The target surface covered by this binder was mostly helical and rich in positive charge, with long arginine and lysine side chains surrounding a small hydrophobic patch. It belonged to a halobacterial output domain-containing protein from Halobacteriales, possibly as one domain of a larger chain. All structures and effects described here came from structure prediction rather than measurement, and real binding may differ.

Target sequence: MGGETLRRAGIRLEEASETVENGLISKRLARLADQCRSLADRDPDADQLARLETTIRSASRRLDGDVAVTVRRAGQDVVVYRDQRE

Starting binder, a 91-residue minibinder: MSIEEAAELVKELIKQLGEFIYENPDQLDSEEKLIIEILLEDIIDLLSNIEFLLENPDDEKAKKEVEKLIKEARENLDELKKLKEKRKKKQ

The starting binder met the target with its second and third helices. On helix 2, L34, I35 and I38 gathered around the target's hydrophobic L24 and I25. Along the same helix, E37 formed salt bridges with target R28 and R62, E41 with target R28, and D45 with target R31, while S30 hydrogen-bonded to target R62. From helix 3, K68 paired with target D34, E75 and N76 reached target K27, and E79 lay against target L24. This design served as the current lead until a variant outranked it. Every swap below was made in the binder.

In trial 1, L34→M appeared highly detrimental to predicted binding. The leucine on helix 2 had rested against target I25 and R62, and with methionine there was no reliable model of the complex. Methionine is also hydrophobic, but it is unbranched and more flexible, which suggested that this site depended on shape as well as on nonpolar character.

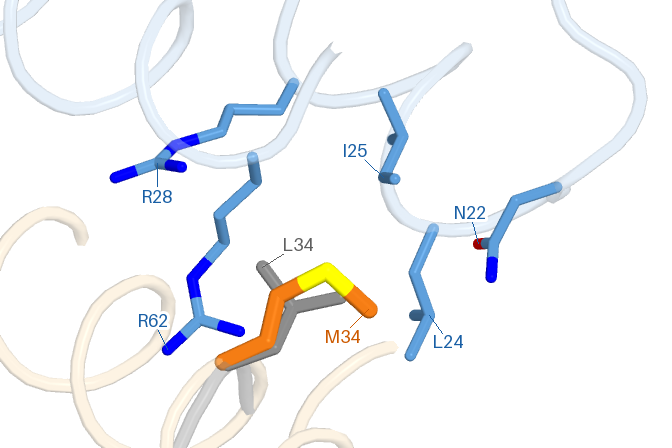
L34→M, laid onto the earlier design's pose near target L24, I25 and R62, with the old side chain in gray, the new one in orange and target residues in blue. Only one of the repeated predictions is pictured each time, with dashes for its possible hydrogen bonds; the text goes by what most predictions agree on, which may be fewer bonds.

Trial 2 set L34→F/D45→R against the current lead, and the predicted advantage went to the lead. The variant could not be placed on the target with confidence. A rigid ring may have fitted poorly in the leucine's space. Arginine at 45, meanwhile, replaced an acid that had paired with target R31 and hydrogen-bonded to target Q35, so it may have brought like charges together. Either swap could have been responsible.

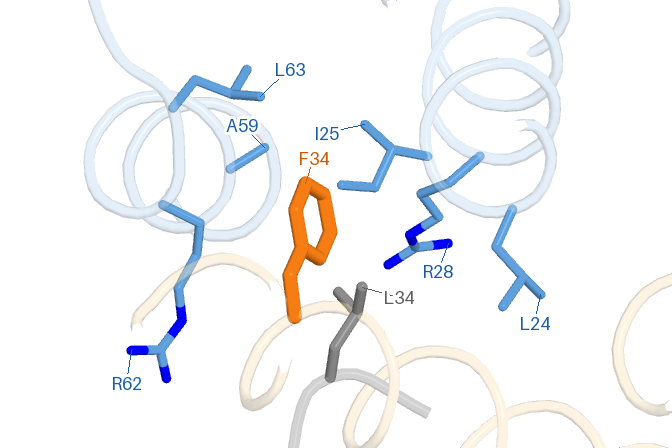
L34→F, shown with target L24, I25, R28 and R62.

With the current lead as the baseline, E72→W in trial 3 sharply lowered predicted affinity. This helix 3 glutamate had only grazed target K27 and R31, yet the tryptophan variant had no dependable pose. So little contact hardly explained so large a loss, though the bulky indole may have found no room between the two proteins.

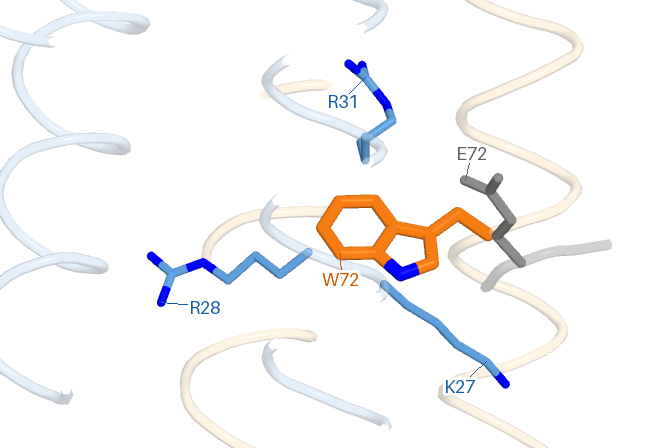
E72→W, shown with target K27, R28 and R31.

Predicted binding with E41→D/E75→A, in trial 4, worsened greatly. Binder E41 had formed a salt bridge with target R28 and leaned on target T55, while E75 had paired with target K27. The variant's placement was uncertain. Shortening one acid and removing another plausibly weakened the match to this basic surface, but their shares could not be separated.

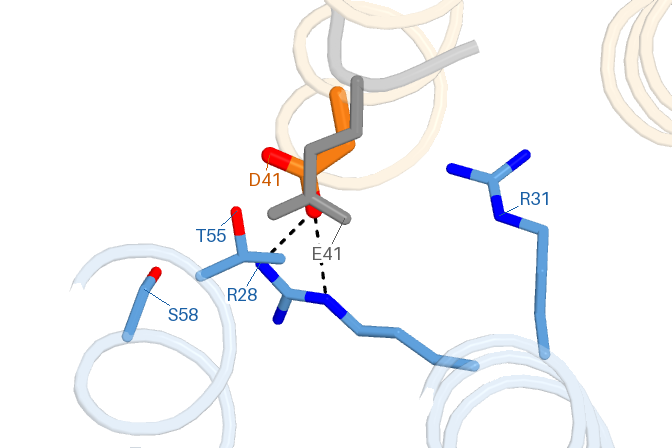
E41→D, shown with target R28, R31, T55 and S58.

In trial 5, N49→W appeared very harmful to modelled binding. The asparagine on helix 2 had made no consistent contact with the target, and the tryptophan variant yielded no trustworthy complex, so the contacts offered no explanation. A position that looked unused was not necessarily free to take a large side chain.

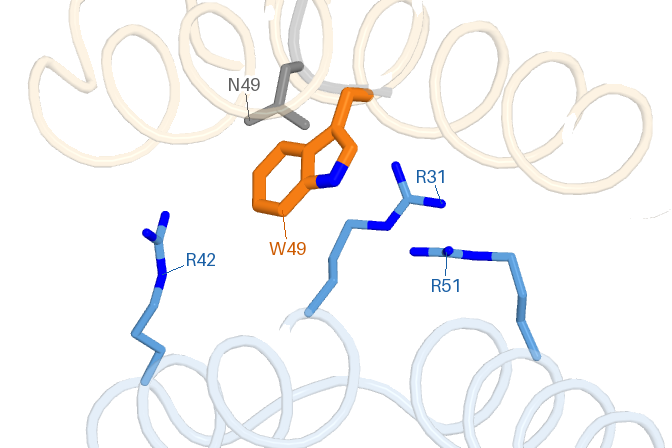
N49→W, shown with target R31, R42 and R51.

Trial 6 compared K68→Y with the current lead, and the prediction favored the lead by a wide margin. The lysine on helix 3 had formed a salt bridge with target D34, one of the few acids on this face. Tyrosine could not supply the positive charge, a likely reason why no convincing pose emerged.

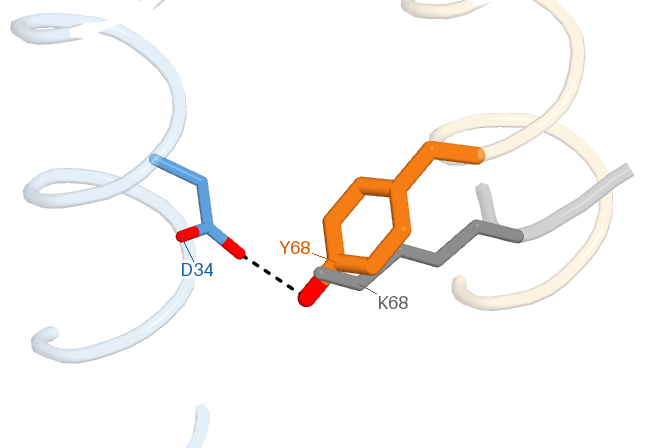
K68→Y, shown with target D34.

Measured against the current lead, L34→D in trial 7 lowered the computed affinity steeply. The leucine's packing against target I25 and R62 gave way to an unsettled model. Aspartate might have seemed a good partner for the arginine, but a short, charged side chain is costly to bury and probably could not cover the hydrophobic patch.

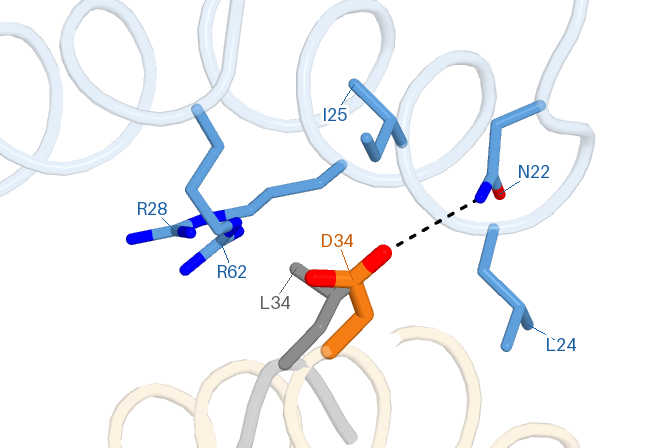
L34→D, shown with target L24, I25, R28 and R62.

Predicted binding with D45→F/E72→D, in trial 8, improved greatly. Position 45 gave up its salt bridge to target R31 and its hydrogen bond to target Q35, and the phenylalanine instead packed against both residues and target L32. Arginine and glutamine have nonpolar stems, and together with a leucine these could offer a ring a good surface. The shorter D72 made no steady target contact. Farther along, binder N49 gained a hydrogen bond to target R42, and binder K61 a salt bridge to target D41. The new packing was an attractive explanation, although neither swap was tested alone. Both were carried forward in the new lead.

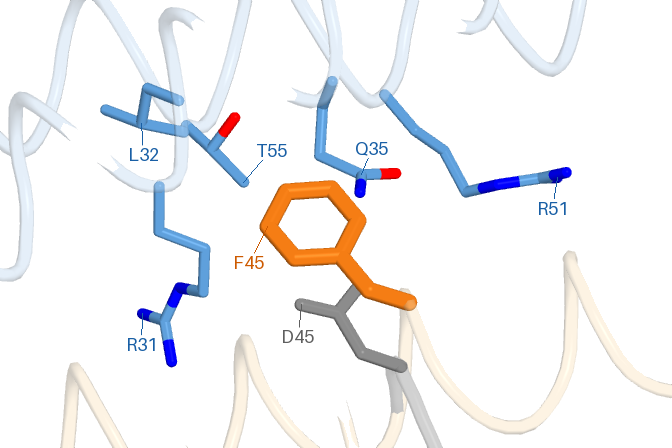
D45→F, shown with target R31, L32, Q35 and T55.

In trial 9, E41→D appeared detrimental to predicted binding. In the current lead, this glutamate bridged both R28 and R31 of the target. Aspartate kept R28 and the packing on target T55 but lost R31, presumably because it was one methylene shorter. New contacts from binder F45 to target L52 and T55, and from binder S48 to target R51, did not make up the difference.

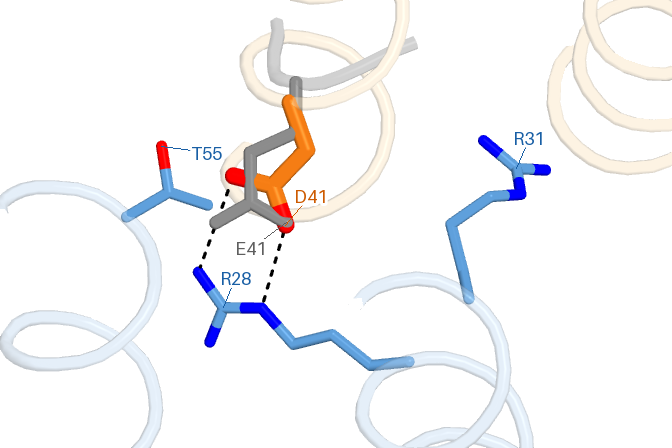
E41→D, shown with target R28, R31 and T55.

Trial 10 weighed F45→N/N49→L against the current lead, with a large predicted advantage to the lead. Asparagine at 45 hydrogen-bonded to target Q35 but lost the ring's packing on target R31, L32 and Q35. Leucine at 49 could not hydrogen-bond to target R42 and scarcely reached it. Binder E65 gained polar contacts with target S38 and R42, to no avail. The result was consistent with a need for the ring, the amide or both.

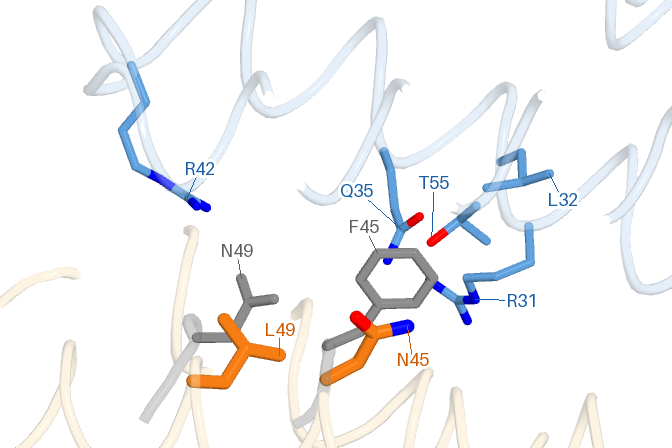
F45→N/N49→L, shown with target R31, L32, Q35 and R42.

Relative to the current lead, F52→Y in trial 11 raised the expected affinity. Both rings, on helix 2, packed against R42 in a loop of the target, and the added hydroxyl showed no hydrogen bond of its own to the target. The changes lay elsewhere: binder F45 reached target T55, and binder E65 gained a hydrogen bond to target S38 and a salt bridge to target R42. Tyrosine may have suited this polar edge better and let the helices settle differently. The variant became the current lead.

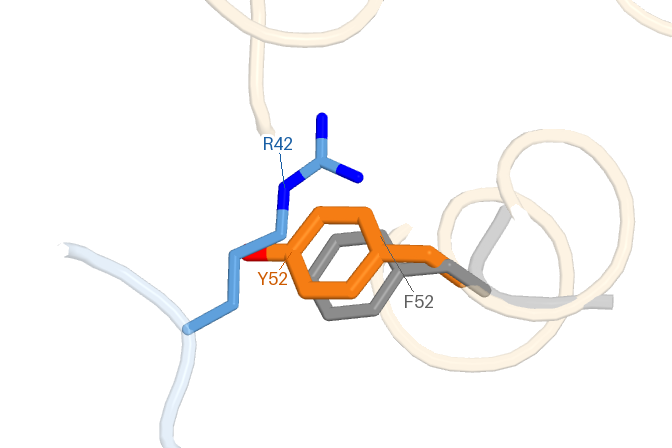
F52→Y, shown with target R42.

Modelled binding with E65→Y, in trial 12, worsened. The tyrosine on helix 3 packed against target D34, Q35 and S38 and hydrogen-bonded to Q35, including its backbone. However, the glutamate's hydrogen bond to target S38 and its salt bridge to target R42 were gone. A well-placed charge was apparently worth more here than broader contact.

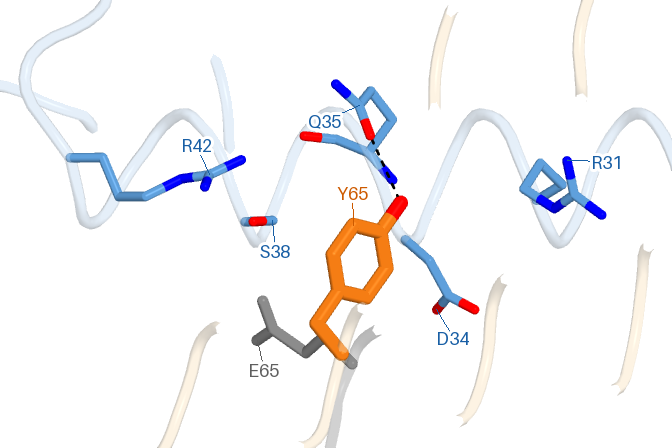
E65→Y, shown with target D34, Q35, S38 and R42.

In trial 13, K33→Q/S48→G appeared inconsequential for predicted binding. On helix 2, glutamine at 33 only brushed target R62, as lysine had, and glycine at 48 lost the serine's faint contact with target R51. A backbone hydrogen bond between binder S30 and target R62 also disappeared without evident cost. Both positions seemed peripheral, and the lead was kept.

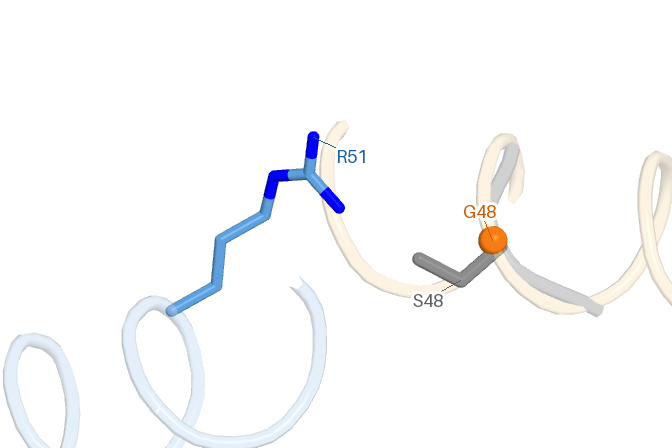
S48→G, shown with target R51.

Trial 14 matched S30→D/I44→G against the current lead, and the computed advantage lay with the lead. Aspartate at 30 lost the serine's hydrogen bonds to target R62, while position 44 stayed only marginally in touch with target R51. Binder E41 and F45 both lost target R31, and binder E65 lost target S38, although F45 gained target R51 and E65 gained target Q35. Glycine tends to destabilize helices and may have loosened helix 2, but this trial alone could not assign the blame.

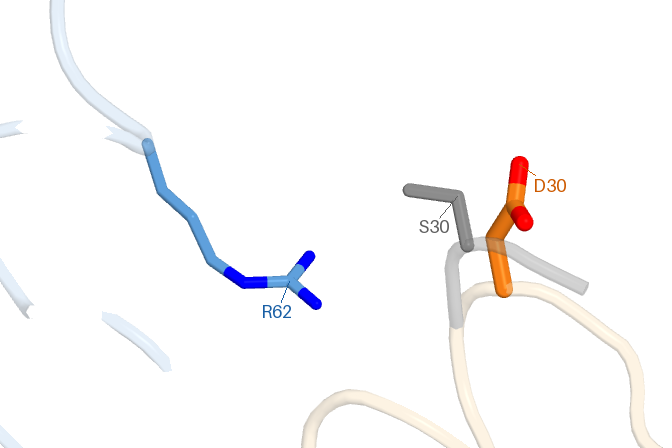
S30→D, shown with target R62.

Taking the current lead as the baseline, A62→V in trial 15 reduced predicted affinity. The alanine on helix 3 had hardly touched target R42, whereas valine packed against it. New salt bridges joined binder E51 to target R51 and binder D72 to target R31. Yet binder E41 and F45 again lost target R31, and the backbone hydrogen bond between binder S30 and target R62 went too. The larger side chain may have nudged the binder out of its better position.

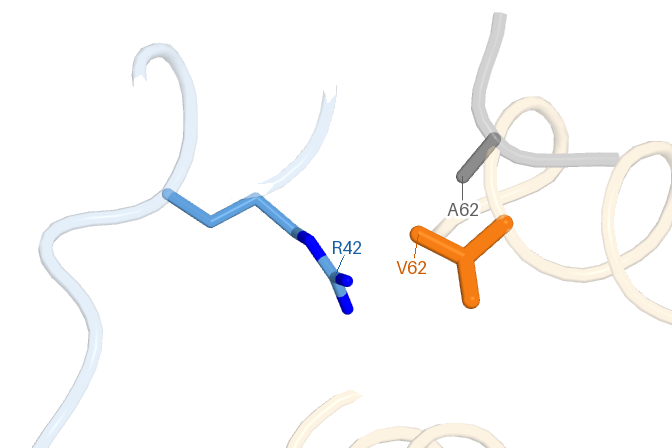
A62→V, shown with target R42.

Predicted binding with S30→D alone, in trial 16, held about level. The aspartate kept the backbone hydrogen bond to target R62 and lost the serine's other hydrogen bond to it. This suggested that the decline in trial 14 came from I44→G, alone or in combination with S30→D. The lead stayed unchanged.

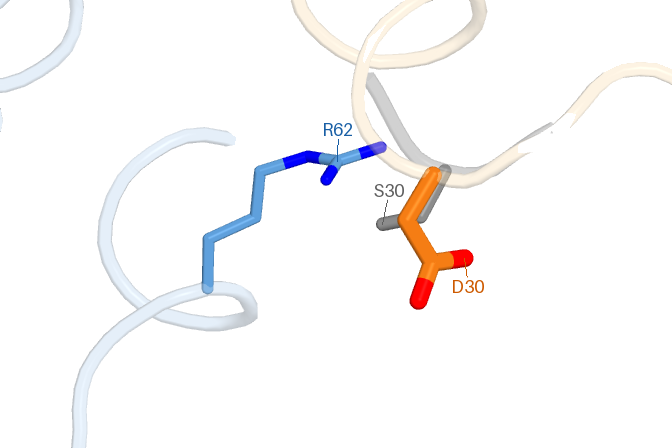
S30→D, shown with target R62.

In trial 17, E41→D, now on the lead containing Y52, appeared unfavorable for predicted binding. As in trial 9, aspartate retained target R28 and T55 but lost the salt bridge to target R31. The same loss in two backgrounds strengthened the inference that reach mattered along with charge.

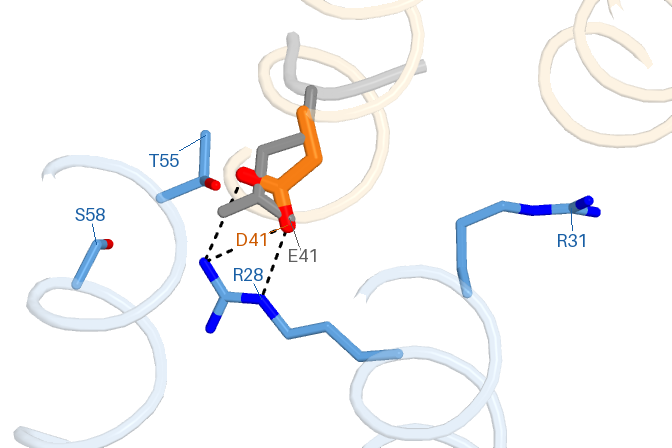
E41→D, shown with target R28, R31, T55 and S58.

Trial 18 put L34→Q against the current lead, and the prediction came down heavily for the lead. The leucine had been nestled against target L24, I25 and R62, and the polar glutamine left the complex without a credible pose. Since methionine and aspartate had also fared badly, the site seemed to require both leucine's hydrophobicity and its branched shape.

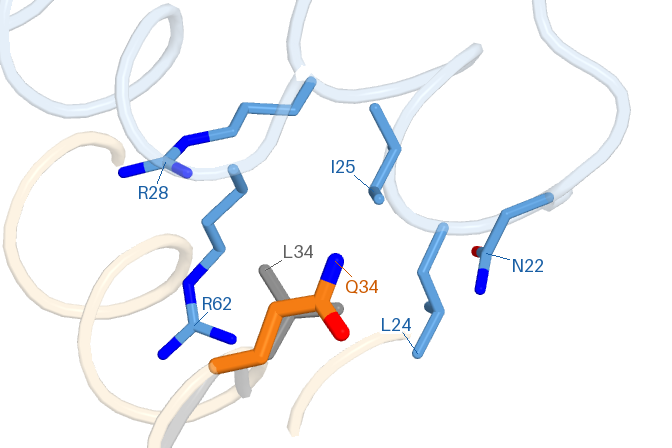
L34→Q, laid onto the earlier design's pose near target L24, I25 and R62.

Compared with the current lead, S48→G in trial 19 kept expected affinity near baseline. Only the serine's glancing contact with target R51 was lost. In agreement with trial 13, this side chain seemed to contribute little, and the swap was not carried forward.

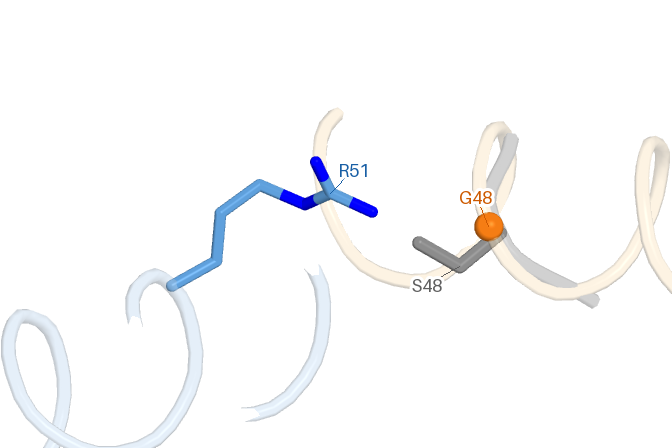
S48→G, shown with target R51.

The best design overall was that of trial 11, carrying D45→F/F52→Y/E72→D. It was predicted to bind far better than the starting design, and its interface was modelled with confidence.

Final binder sequence: MSIEEAAELVKELIKQLGEFIYENPDQLDSEEKLIIEILLEDIIFLLSNIEYLLENPDDEKAKKEVEKLIKDARENLDELKKLKEKRKKKQ

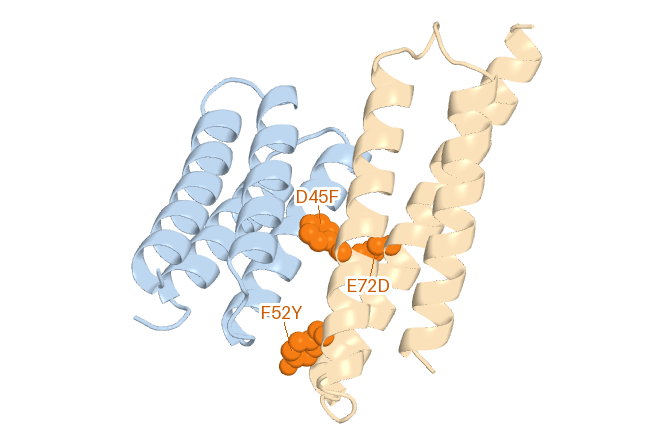
The whole final complex, with the target in pale blue, the binder in pale orange and the side chains that differ from the start as orange spheres.

Taken together, the predictions favored a binder with hydrophobic anchors set among matching charges. One anchor was leucine at 34, supported by I35 and I38, over target L24 and I25. The other appeared to be phenylalanine at 45, against target R31, L32, Q35 and T55, although it was never changed in isolation. Between them, position 41 needed glutamate's length to span target R28 and R31, with binder E37 and D42 adding further salt bridges to the arginines. Around target R42, the predictions favored tyrosine at 52, glutamate at 65, a small alanine at 62 and, less certainly, asparagine at 49. Lysine at 68 suited target D34, while binder K61 and E75 paired with target D41 and K27.

Binder positions 30, 33 and 48 tolerated the swaps tried. The predictions argued against replacing L34, shortening E41, trading the charges at 65 or 68 for tyrosine, adding bulk at 49, 62 or 72, and probably placing glycine at 44. Extra contacts were no guarantee of better predicted binding, especially when they came at the expense of the hold on target R31.